Substitutions in a nanobody designed against a YhaV family toxin

The target, a YhaV family toxin from a bacterial type II toxin-antitoxin system, has this sequence: MINGWKIFAHPLFLEQVEELMTQVEQLRQKNPKDYKKKNATKRLAAIAKLAFEVIPQDPTRHEYRQGNTLGNDYKHWFRAKFFQQYRLFFRYHQESKIILLAWVNDEDSLNRSQVRRVF

The starting nanobody, numbered sequentially along its chain rather than by an antibody scheme, is: QVQLQESGGGLVQAGGSLRLSCAVSGSVPLLVATGWYRQAPGKQREFVASITPFGKTNYRDSVKGRFTISRDNAKNTVYLQMNSLKPEDTAVYYCNADFIDLRSPDPFTDYWGQGTQVTVSS

Backbone model:
């Protein structure tokens, strides 16, 4: 638990994180001096910080609310933005103190079928 | 602090097998991957195999099909099963672990074990 919140992860989020971990390790193997500058490495660090530090500090922040980005069917999903184009989607339940991490999308590659799999 | 302790090295005849272990102890940040590197005398250290916390593996081409990396989450231990060993596999084998430490401004940190000698005789 982090800051009193229980952190749960949807299988889709875990798959994305594991694929990103694999990419980062391959980059480190290829060039251990430069891999920290690569996009995949920066994305993994940002996701880890959002998921395990920033969001659990206060998942209720107004900046996480979305308007019509995913349409009315997904109004109750929240997202933390990073690097202009990436979003970490999550939900929380105040009474049970649960955060559910669901997935990361690129703004350019947003796919509604991926969102529906979370439901 | 994180410590990595290798074990399982030794002398074996060509075609034989060894199993290396890497136990991770101490205050462990967010694990990215654990793996094995090796270094023969006069050569640069080279990647052998790695495994993520969720079980995804990666291998150097020359060891695919002969070596298997695995993990035991309950013991916080990673294993390298080395079969069909060749004299060319002779090296000091090092465990390496890559972590994210959110308390650091440079969050990617790795740790190395002391190494274990593997010697394959012809």
């Amino acid at each position: 638990m982090i800051n009193g919140w229980k952190i749960f992860a949807h299988p889709l989020f875990l798959e994305q994180v594991e694929e990103l971990m694999t990419q980062v390790e391959q980059l480190r193997q290829k060039n251990p001096k430069d891999y920290k500058k690569k996009n995949a490495t920066k994305r993994l660090a940002a996701i880890a910080k959002l998921a395990f530090e920033v969001i659990p500090q206060d998942p209720t922040r107004h900046e996480y609310r979305q308007g019509n980005t995913l349409g009315n069917d997904y109004k109750h999903w929240f997202r933390a933005k990073f690097f202009q184009q990436y979003r970490l989607f999550f939900r929380y339940h105040q009474e049970s103190k649960i955060i559910l991490l669901a997935w990361v999308n690129d703004e350019d590659s947003l796919n509604r079928s991926q969102v529906r799999r979370v439901f | 602090q994180v410590q990595l302790q290798e074990s399982g090295g030794g002398l074996v005849q060509a075609g034989g097998s060894l199993r290396l272990s890497c136990a991770v102890s101490g205050s462990v940040p967010l694990l990215v991957a654990t793996g094995w590197y090796r270094q023969a005398p006069g050569k640069q250290r080279e990647f052998v195999a790695s495994i993520t916390p969720f079980g995804k593996t990666n291998y150097r081409d020359s060891v695919k099909g002969r070596f298997t990396i695995s993990r035991d989450n309950a013991k916080n231990t990673v294993y390298l099963q080395m079969n069909s060993l060749k004299p060319e596999d002779t090296a000091v084998y090092y465990c390496n672990a890559d972590f994210i430490d959110l308390r650091s401004p440079d969050p990617f940190t790795d740790y190395w074990g002391q190494g274990t000698q593997v010697t394959v005789s012809s």

All structures and binding effects described here come from computation, and none has been measured.

The first variant, N96W, comes out behind the starting design in the prediction. Asn96, in the binder's CDR3, hydrogen bonds to the target's Arg28, and with tryptophan in its place the complex cannot be modelled reliably. The large ring probably suits this polar site poorly, and the starting design remains the incumbent, the best design so far.

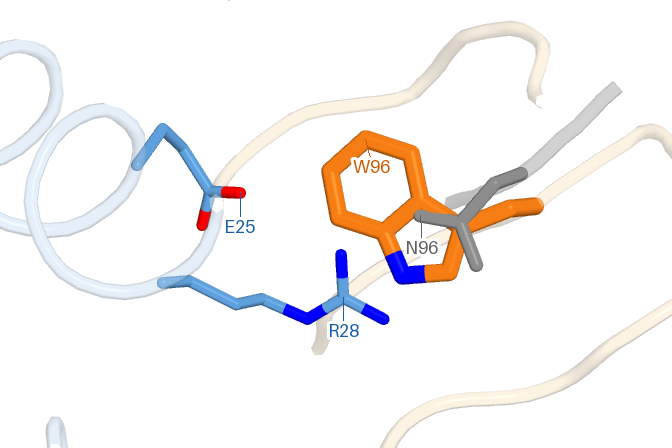
N96W beside target residues Glu25 and Arg28, with the old side chain in gray, the new one in orange and the target in blue. These views use one predicted model apiece and draw its polar contacts as dashes; the discussion ignores those that don't recur across predictions.

D106Q/D110W gives a predicted loss. Both CDR3 aspartates form salt bridges in the incumbent, Asp106 with the target's Lys36 and Asp110 with its Arg28. The variant removes both charges and has no dependable binding geometry. The lost charge pairing is a plausible cause, though the two substitutions cannot be judged separately.

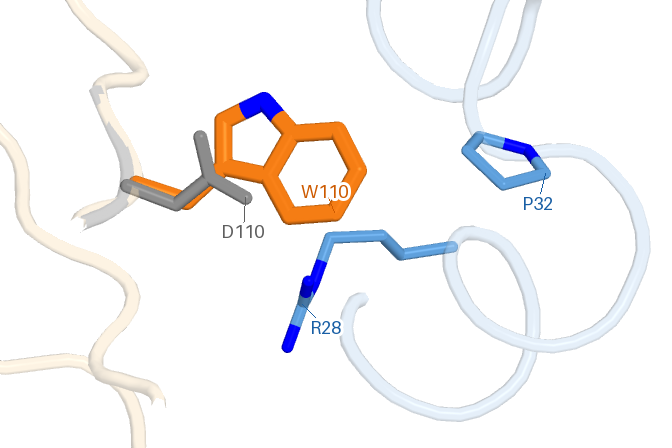
D110W with target residues Arg28 and Pro32.

With T52D, the design falls far behind in the prediction. Thr52 of CDR2 lies against the target's Glu18 and hydrogen bonds to it. No clear binding arrangement emerges with aspartate, which would put one carboxylate next to another, so repulsion is the likely explanation.

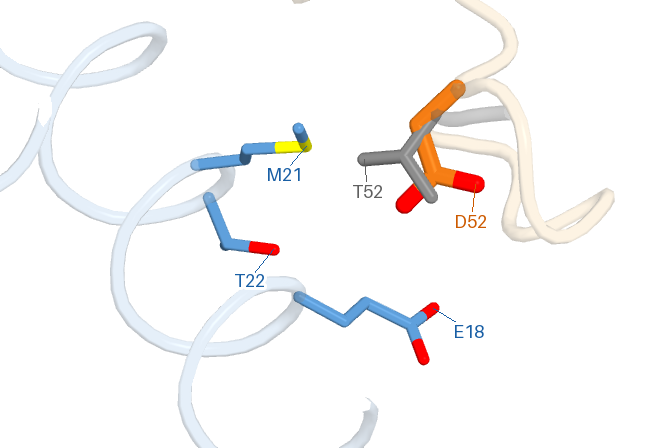
T52D with target residues Glu18, Met21 and Thr22.

D98N comes out ahead in the prediction and becomes the incumbent. Asp98 in CDR3 forms a salt bridge with the target's Arg28 but also sits close to the like charge of Glu25. Asparagine stays against Arg28 and hydrogen bonds to the target's Tyr35. Elsewhere, the binder's Ser50 gains a hydrogen bond to Glu25, while its Val32 loses contact with Met21 and Glu25 and its Thr52 loses the bond to Glu18. Relieving the repulsion appears to be worth more than the salt bridge given up.

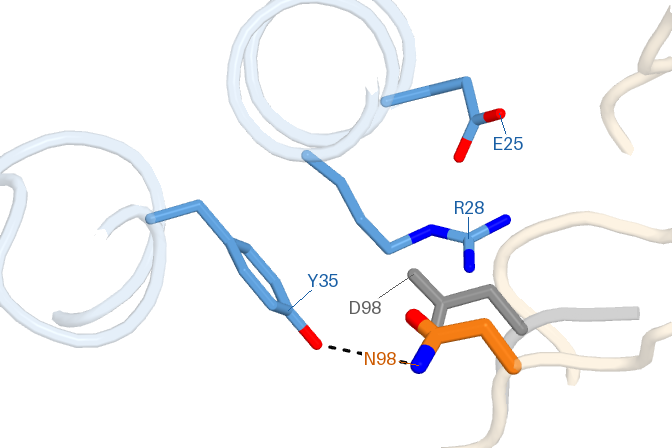
D98N with target residues Glu25, Arg28 and Tyr35.

For T52D/N58T/F108L, the result is a large predicted loss. In the incumbent, CDR2 residues Thr52 and Asn58 only graze the target near Glu25. Phe108 in CDR3, by contrast, nestles among the target's Tyr35, Lys36, Thr41, Leu44 and Ala45. The variant cannot be placed with confidence, and since T52D is already costly alone, it says little about the other two substitutions.

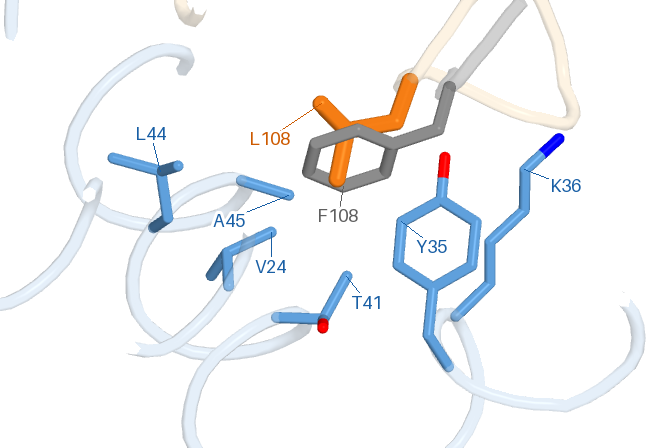
F108L with target residues Val24, Tyr35, Lys36, Thr41, Leu44 and Ala45.

P107Y comes out about level in the prediction. Pro107 in CDR3 scarcely reaches the target's Ala45, whereas tyrosine rests on it and hydrogen bonds to Lys49. The added contacts bring no clear benefit, for reasons the structure does not reveal, and the substitution is not kept.

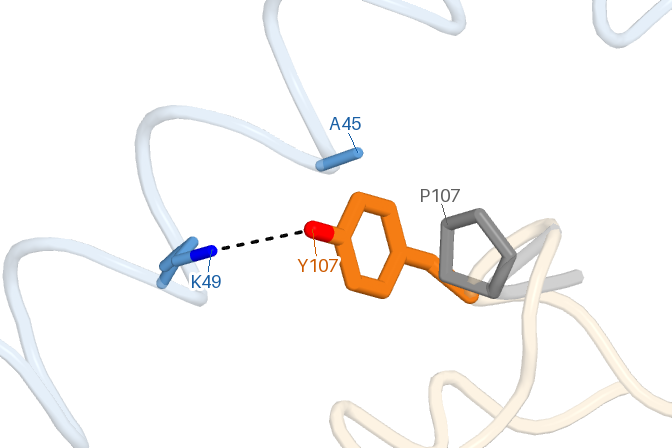
P107Y with target residues Ala45 and Lys49.

The combination P29F/P107Y/F108Y yields a predicted gain, and all three substitutions are carried forward. Position 29 in CDR1 has no steady contact with the target before or after, although neighbouring Leu30 now meets the target's Met21. Tyr107 again lies on Ala45. Tyr108 keeps most of the phenylalanine's contacts, apart from Leu44, and adds hydrogen bonds to the target backbone at Thr41 and Ala45. A ring that both fills this site and offers a hydroxyl is an attractive explanation, given that P107Y alone changes little, but F108Y is not isolated.

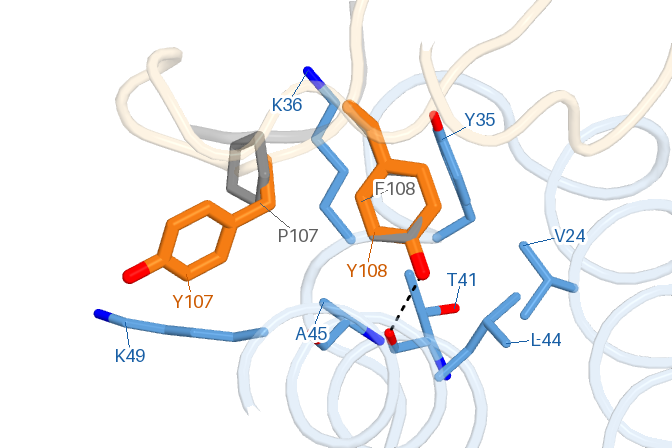
F108Y and P107Y with target residues including Tyr35, Lys36, Thr41, Ala45 and Lys49.

F54L/Y107D/Y108L comes out far behind in the prediction. In CDR2, Phe54 touches the target's Glu18 and Met21, while leucine touches Leu14 and Glu18 and bonds to the latter through its backbone. Asp107 hardly reaches Ala45. Leu108 still meets Tyr35, Lys36 and Thr41, but loses Ala45 and the tyrosine's bonds to the target backbone. New hydrogen bonds from the binder's Tyr37 to Arg28 and its Thr52 to Glu18 do not make up the difference, which may stem from the thinner contact in CDR3.

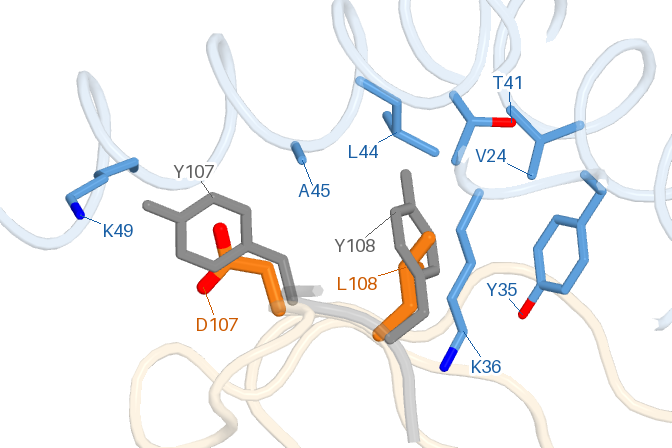
Y108L and Y107D with target residues including Tyr35, Lys36, Thr41, Ala45 and Lys49.

A large predicted loss follows from L31N/S50A/Y108R. Leu31 in CDR1 only brushes the target's Met21, Ser50 in CDR2 hydrogen bonds to Glu25, and Tyr108 fills its site around Thr41 and Ala45. The variant finds no reliable fit. Alanine cannot make the serine's bond, and arginine would bring a positive charge near the target's Lys36, but the share of each substitution is unknown.

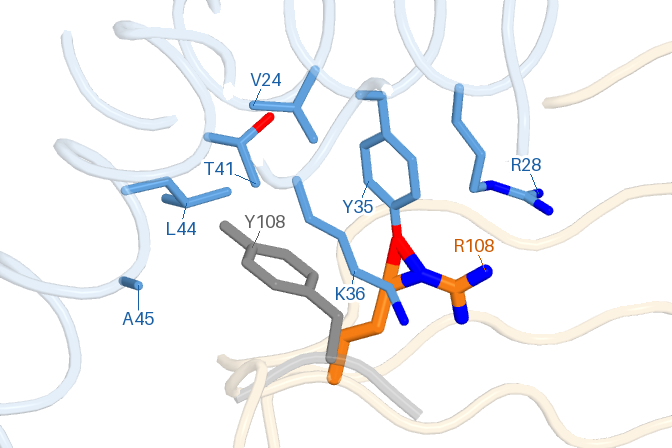
Y108R with target residues including Arg28, Tyr35, Lys36, Thr41 and Ala45.

F54R/N98L comes out ahead in the prediction and replaces the incumbent. Arg54 exchanges the phenylalanine's contact with the target's Met21 for one with Leu14, stays against Glu18 and bonds to it through the backbone. Leu98 gives up the hydrogen bond to the target's Tyr35 and instead lies against both Tyr35 and Arg28. The binder's Thr52 regains its bond to Glu18, while its Tyr108 no longer rests on Lys36. A positive charge may suit the acidic surroundings of position 54, and leucine may suit the ring and arginine stem beside position 98. Either or both could account for the gain.

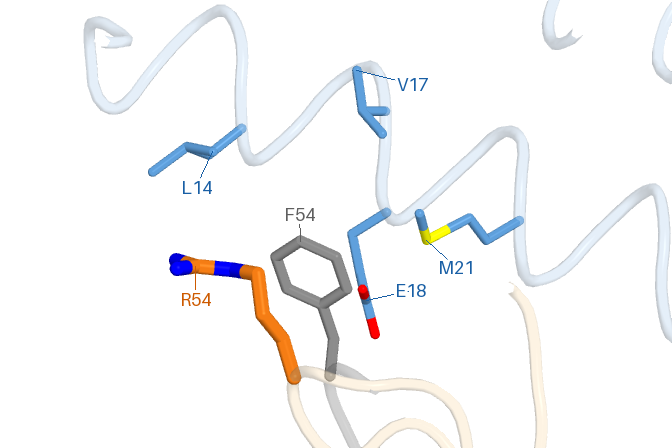
F54R with target residues Leu14, Val17, Glu18 and Met21.

The single substitution L98W produces a large predicted loss. Tryptophan keeps the leucine's contacts with the target's Arg28 and Tyr35 and extends to Val24 and Glu25. In CDR1, however, Leu30 moves from the target's Met21 to Phe52, Val32 loses Leu44, and Ala33 loses Glu25. The ring seems too large for the site, gaining contacts of its own while displacing a neighbouring loop.

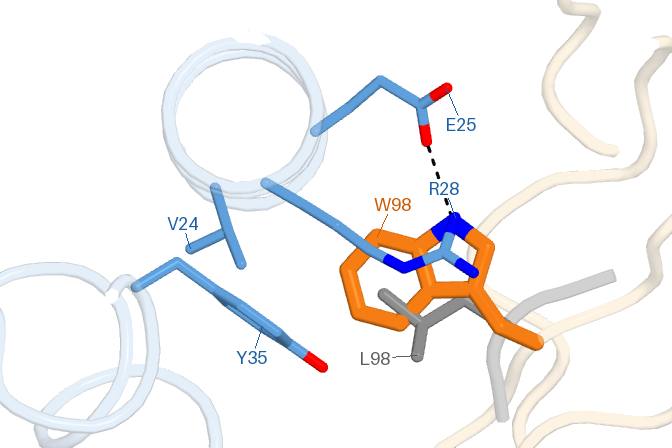
L98W with target residues Val24, Glu25, Arg28 and Tyr35.

N96R/L102M comes out behind in the prediction. Arg96 forms a salt bridge with the target's Glu25, but trades the asparagine's hydrogen bond to Arg28 for a close approach of like charges. Met102 in CDR3 touches the target's Ala48 and Lys49 as leucine does, and the binder's Tyr107 loses the bond it makes to Lys49 in the incumbent. Repulsion from Arg28 may contribute, though a cost from methionine cannot be excluded.

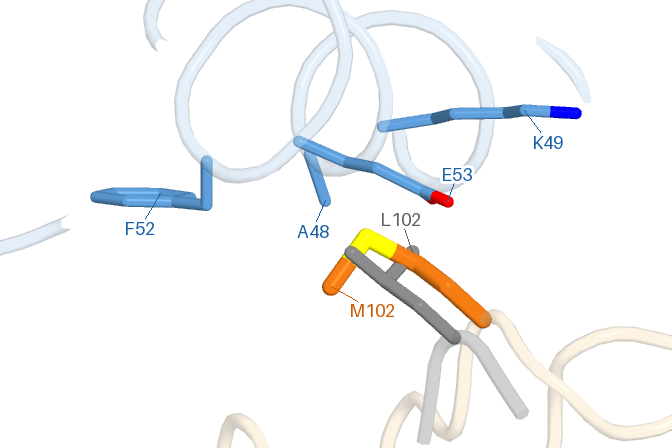
L102M with target residues Ala48, Lys49, Phe52 and Glu53.

V32N/L98Q/Y107D is a large predicted loss, with no trustworthy model of the complex. In the incumbent, Val32 sits against the target's Met21 and Leu44, Leu98 against Arg28 and Tyr35, and Tyr107 against Ala45. All three become more polar at once. Asparagine is tolerated at position 98, so polarity there is not a sufficient explanation, and the hydrophobic site of Val32 may be less forgiving.

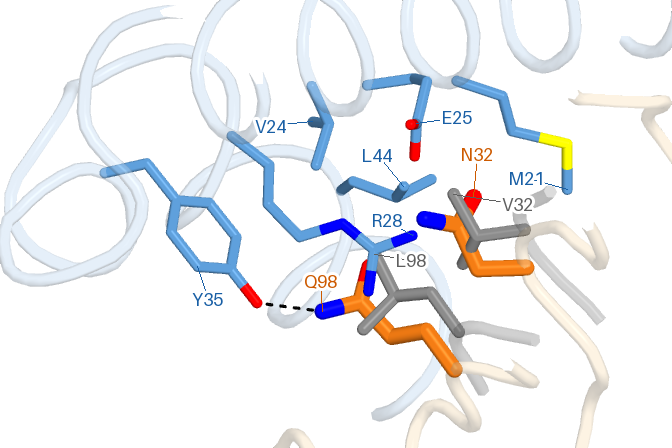
L98Q and V32N with target residues Met21, Val24, Glu25, Arg28, Tyr35 and Leu44.

F29M/S50L/K56R leaves the prediction essentially unchanged and is not adopted. Position 29 still makes no steady contact. Leu50 stays against the target's Glu25 but lacks the hydrogen bond that Ser50 now makes to Gln29. Arg56 in CDR2 keeps the lysine's contact with Glu18 and adds a salt bridge to Glu19, while the binder's Leu30 shifts from Met21 to Phe52. These changes may offset one another, or each may matter little.

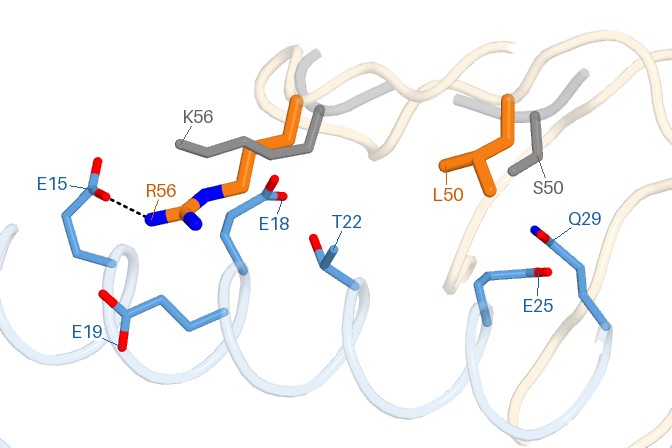
K56R and S50L with target residues including Glu18, Glu19, Glu25 and Gln29.

With S50A/L102M/D106L, the binder comes out behind in the prediction. Ala50 touches the target's Glu25 without bonding to Gln29, and Met102 again preserves the contacts with Ala48 and Lys49. Leu106 loses the aspartate's salt bridge and scarcely meets Lys36, although the binder's Tyr108 gains a contact with Val24. The missing salt bridge is a reasonable suspect, but L102M also appears in an earlier loss and may share the blame.

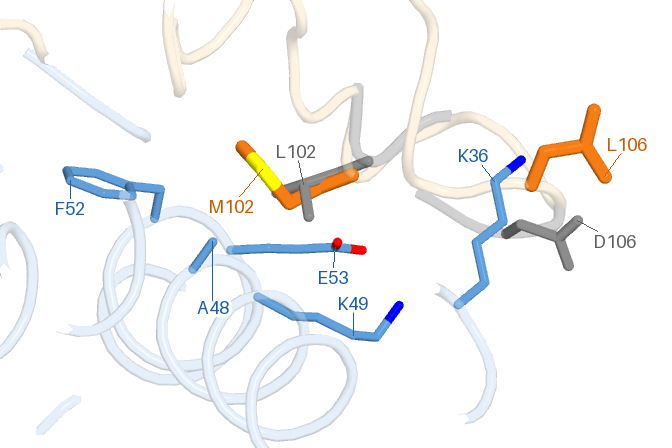
L102M and D106L with target residues Lys36, Ala48, Lys49, Phe52 and Glu53.

N58I/L98W/L102P falls far behind in the prediction. Ile58 lies against the target's Glu25 and Gln26, where asparagine only skims the surface. Trp98 adds a contact with Val24 and a hydrogen bond to Glu25, while Pro102 abandons Ala48 and Lys49 and just grazes Glu53. The binder's Tyr37 gains a bond to Gln29, and its Arg54 loses Leu14. L98W alone could explain a loss this large, and the rigid, shorter proline may add to it.

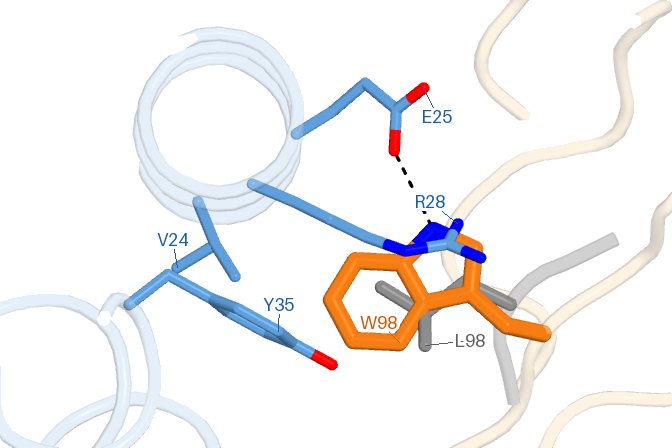
L98W with target residues Val24, Glu25, Arg28 and Tyr35.

V32L/S50K/Y107W also brings a large predicted loss. Each substitution enlarges a residue already in contact with the target: Val32 at Met21 and Leu44, Ser50 at Glu25 and Gln29, and Tyr107 at Ala45 and Lys49. Crowding is possible, but the variant's placement is too uncertain to show where the trouble lies.

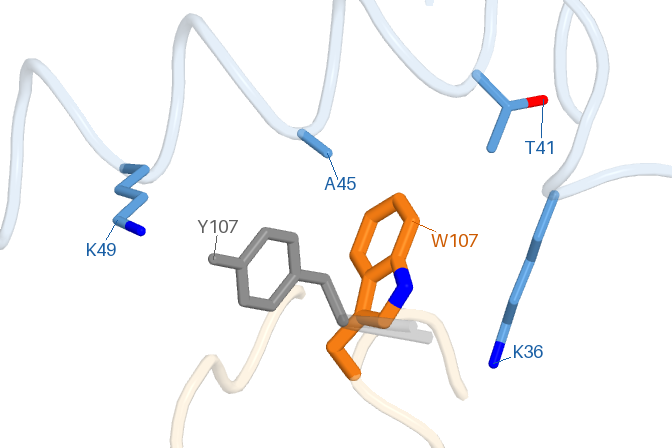
Y107W with target residues Lys36, Thr41, Ala45 and Lys49.

S50V/T52I finishes roughly level in the prediction, so the incumbent stands. Val50 and Ile52 keep the contacts with the target's Glu25 and Met21, respectively, but give up the hydrogen bonds to Gln29 and Glu18. The binder's Arg54 swaps its backbone bond to Glu18 for a salt bridge, and its Lys56 reaches Thr22. Neither hydroxyl appears essential here, which suggests that the cost of T52D comes from the added charge more than from the lost bond.

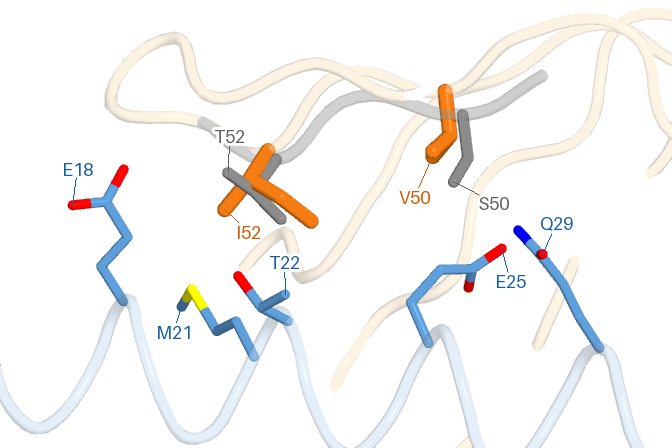
T52I and S50V with target residues Glu18, Met21, Thr22, Glu25 and Gln29.

The best design overall carries P29F/F54R/D98L/P107Y/F108Y relative to the start. It comes out far ahead of the starting design in the prediction, and its interface is modelled with confidence.

Its sequence is: QVQLQESGGGLVQAGGSLRLSCAVSGSVFLLVATGWYRQAPGKQREFVASITPRGKTNYRDSVKGRFTISRDNAKNTVYLQMNSLKPEDTAVYYCNALFIDLRSPDYYTDYWGQGTQVTVSS

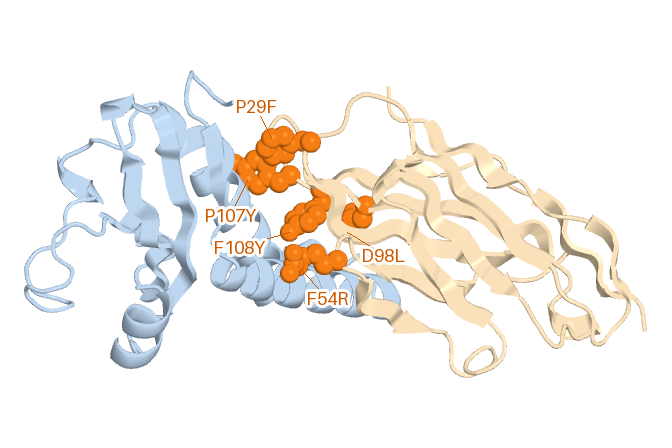
The final complex, with the target in pale blue, the binder in pale orange and the side chains that differ from the start as orange spheres.

The predictions favor a binder whose CDR3 carries much of the interface on this helical surface. Position 98 does best with an uncharged side chain of moderate size, such as leucine, against the target's Arg28 and Tyr35. Tyrosine at 108 is favored for its contacts and hydrogen bonds at Thr41 and Ala45, with Tyr107 a less certain contributor. The binder's Ile100 and Leu102 cover the target's Leu44, Ala48 and Lys49, and its Val32 in CDR1 covers Met21 and Leu44. Among the polar residues, the predictions favor keeping the binder's Asn96 and Asp110 facing Arg28 and its Asp106 facing Lys36.

In CDR2, they favor neutral residues at positions 50 and 52, whether hydroxyl-bearing or aliphatic, and accommodate basic residues at 54 and 56 near the target's Glu18. The clearest things to avoid, each tested alone, are aspartate at 52 or 98, close to the target's glutamates, and tryptophan at 96 or 98. The other preferences rest on modelled contacts or combined substitutions and are correspondingly less sure.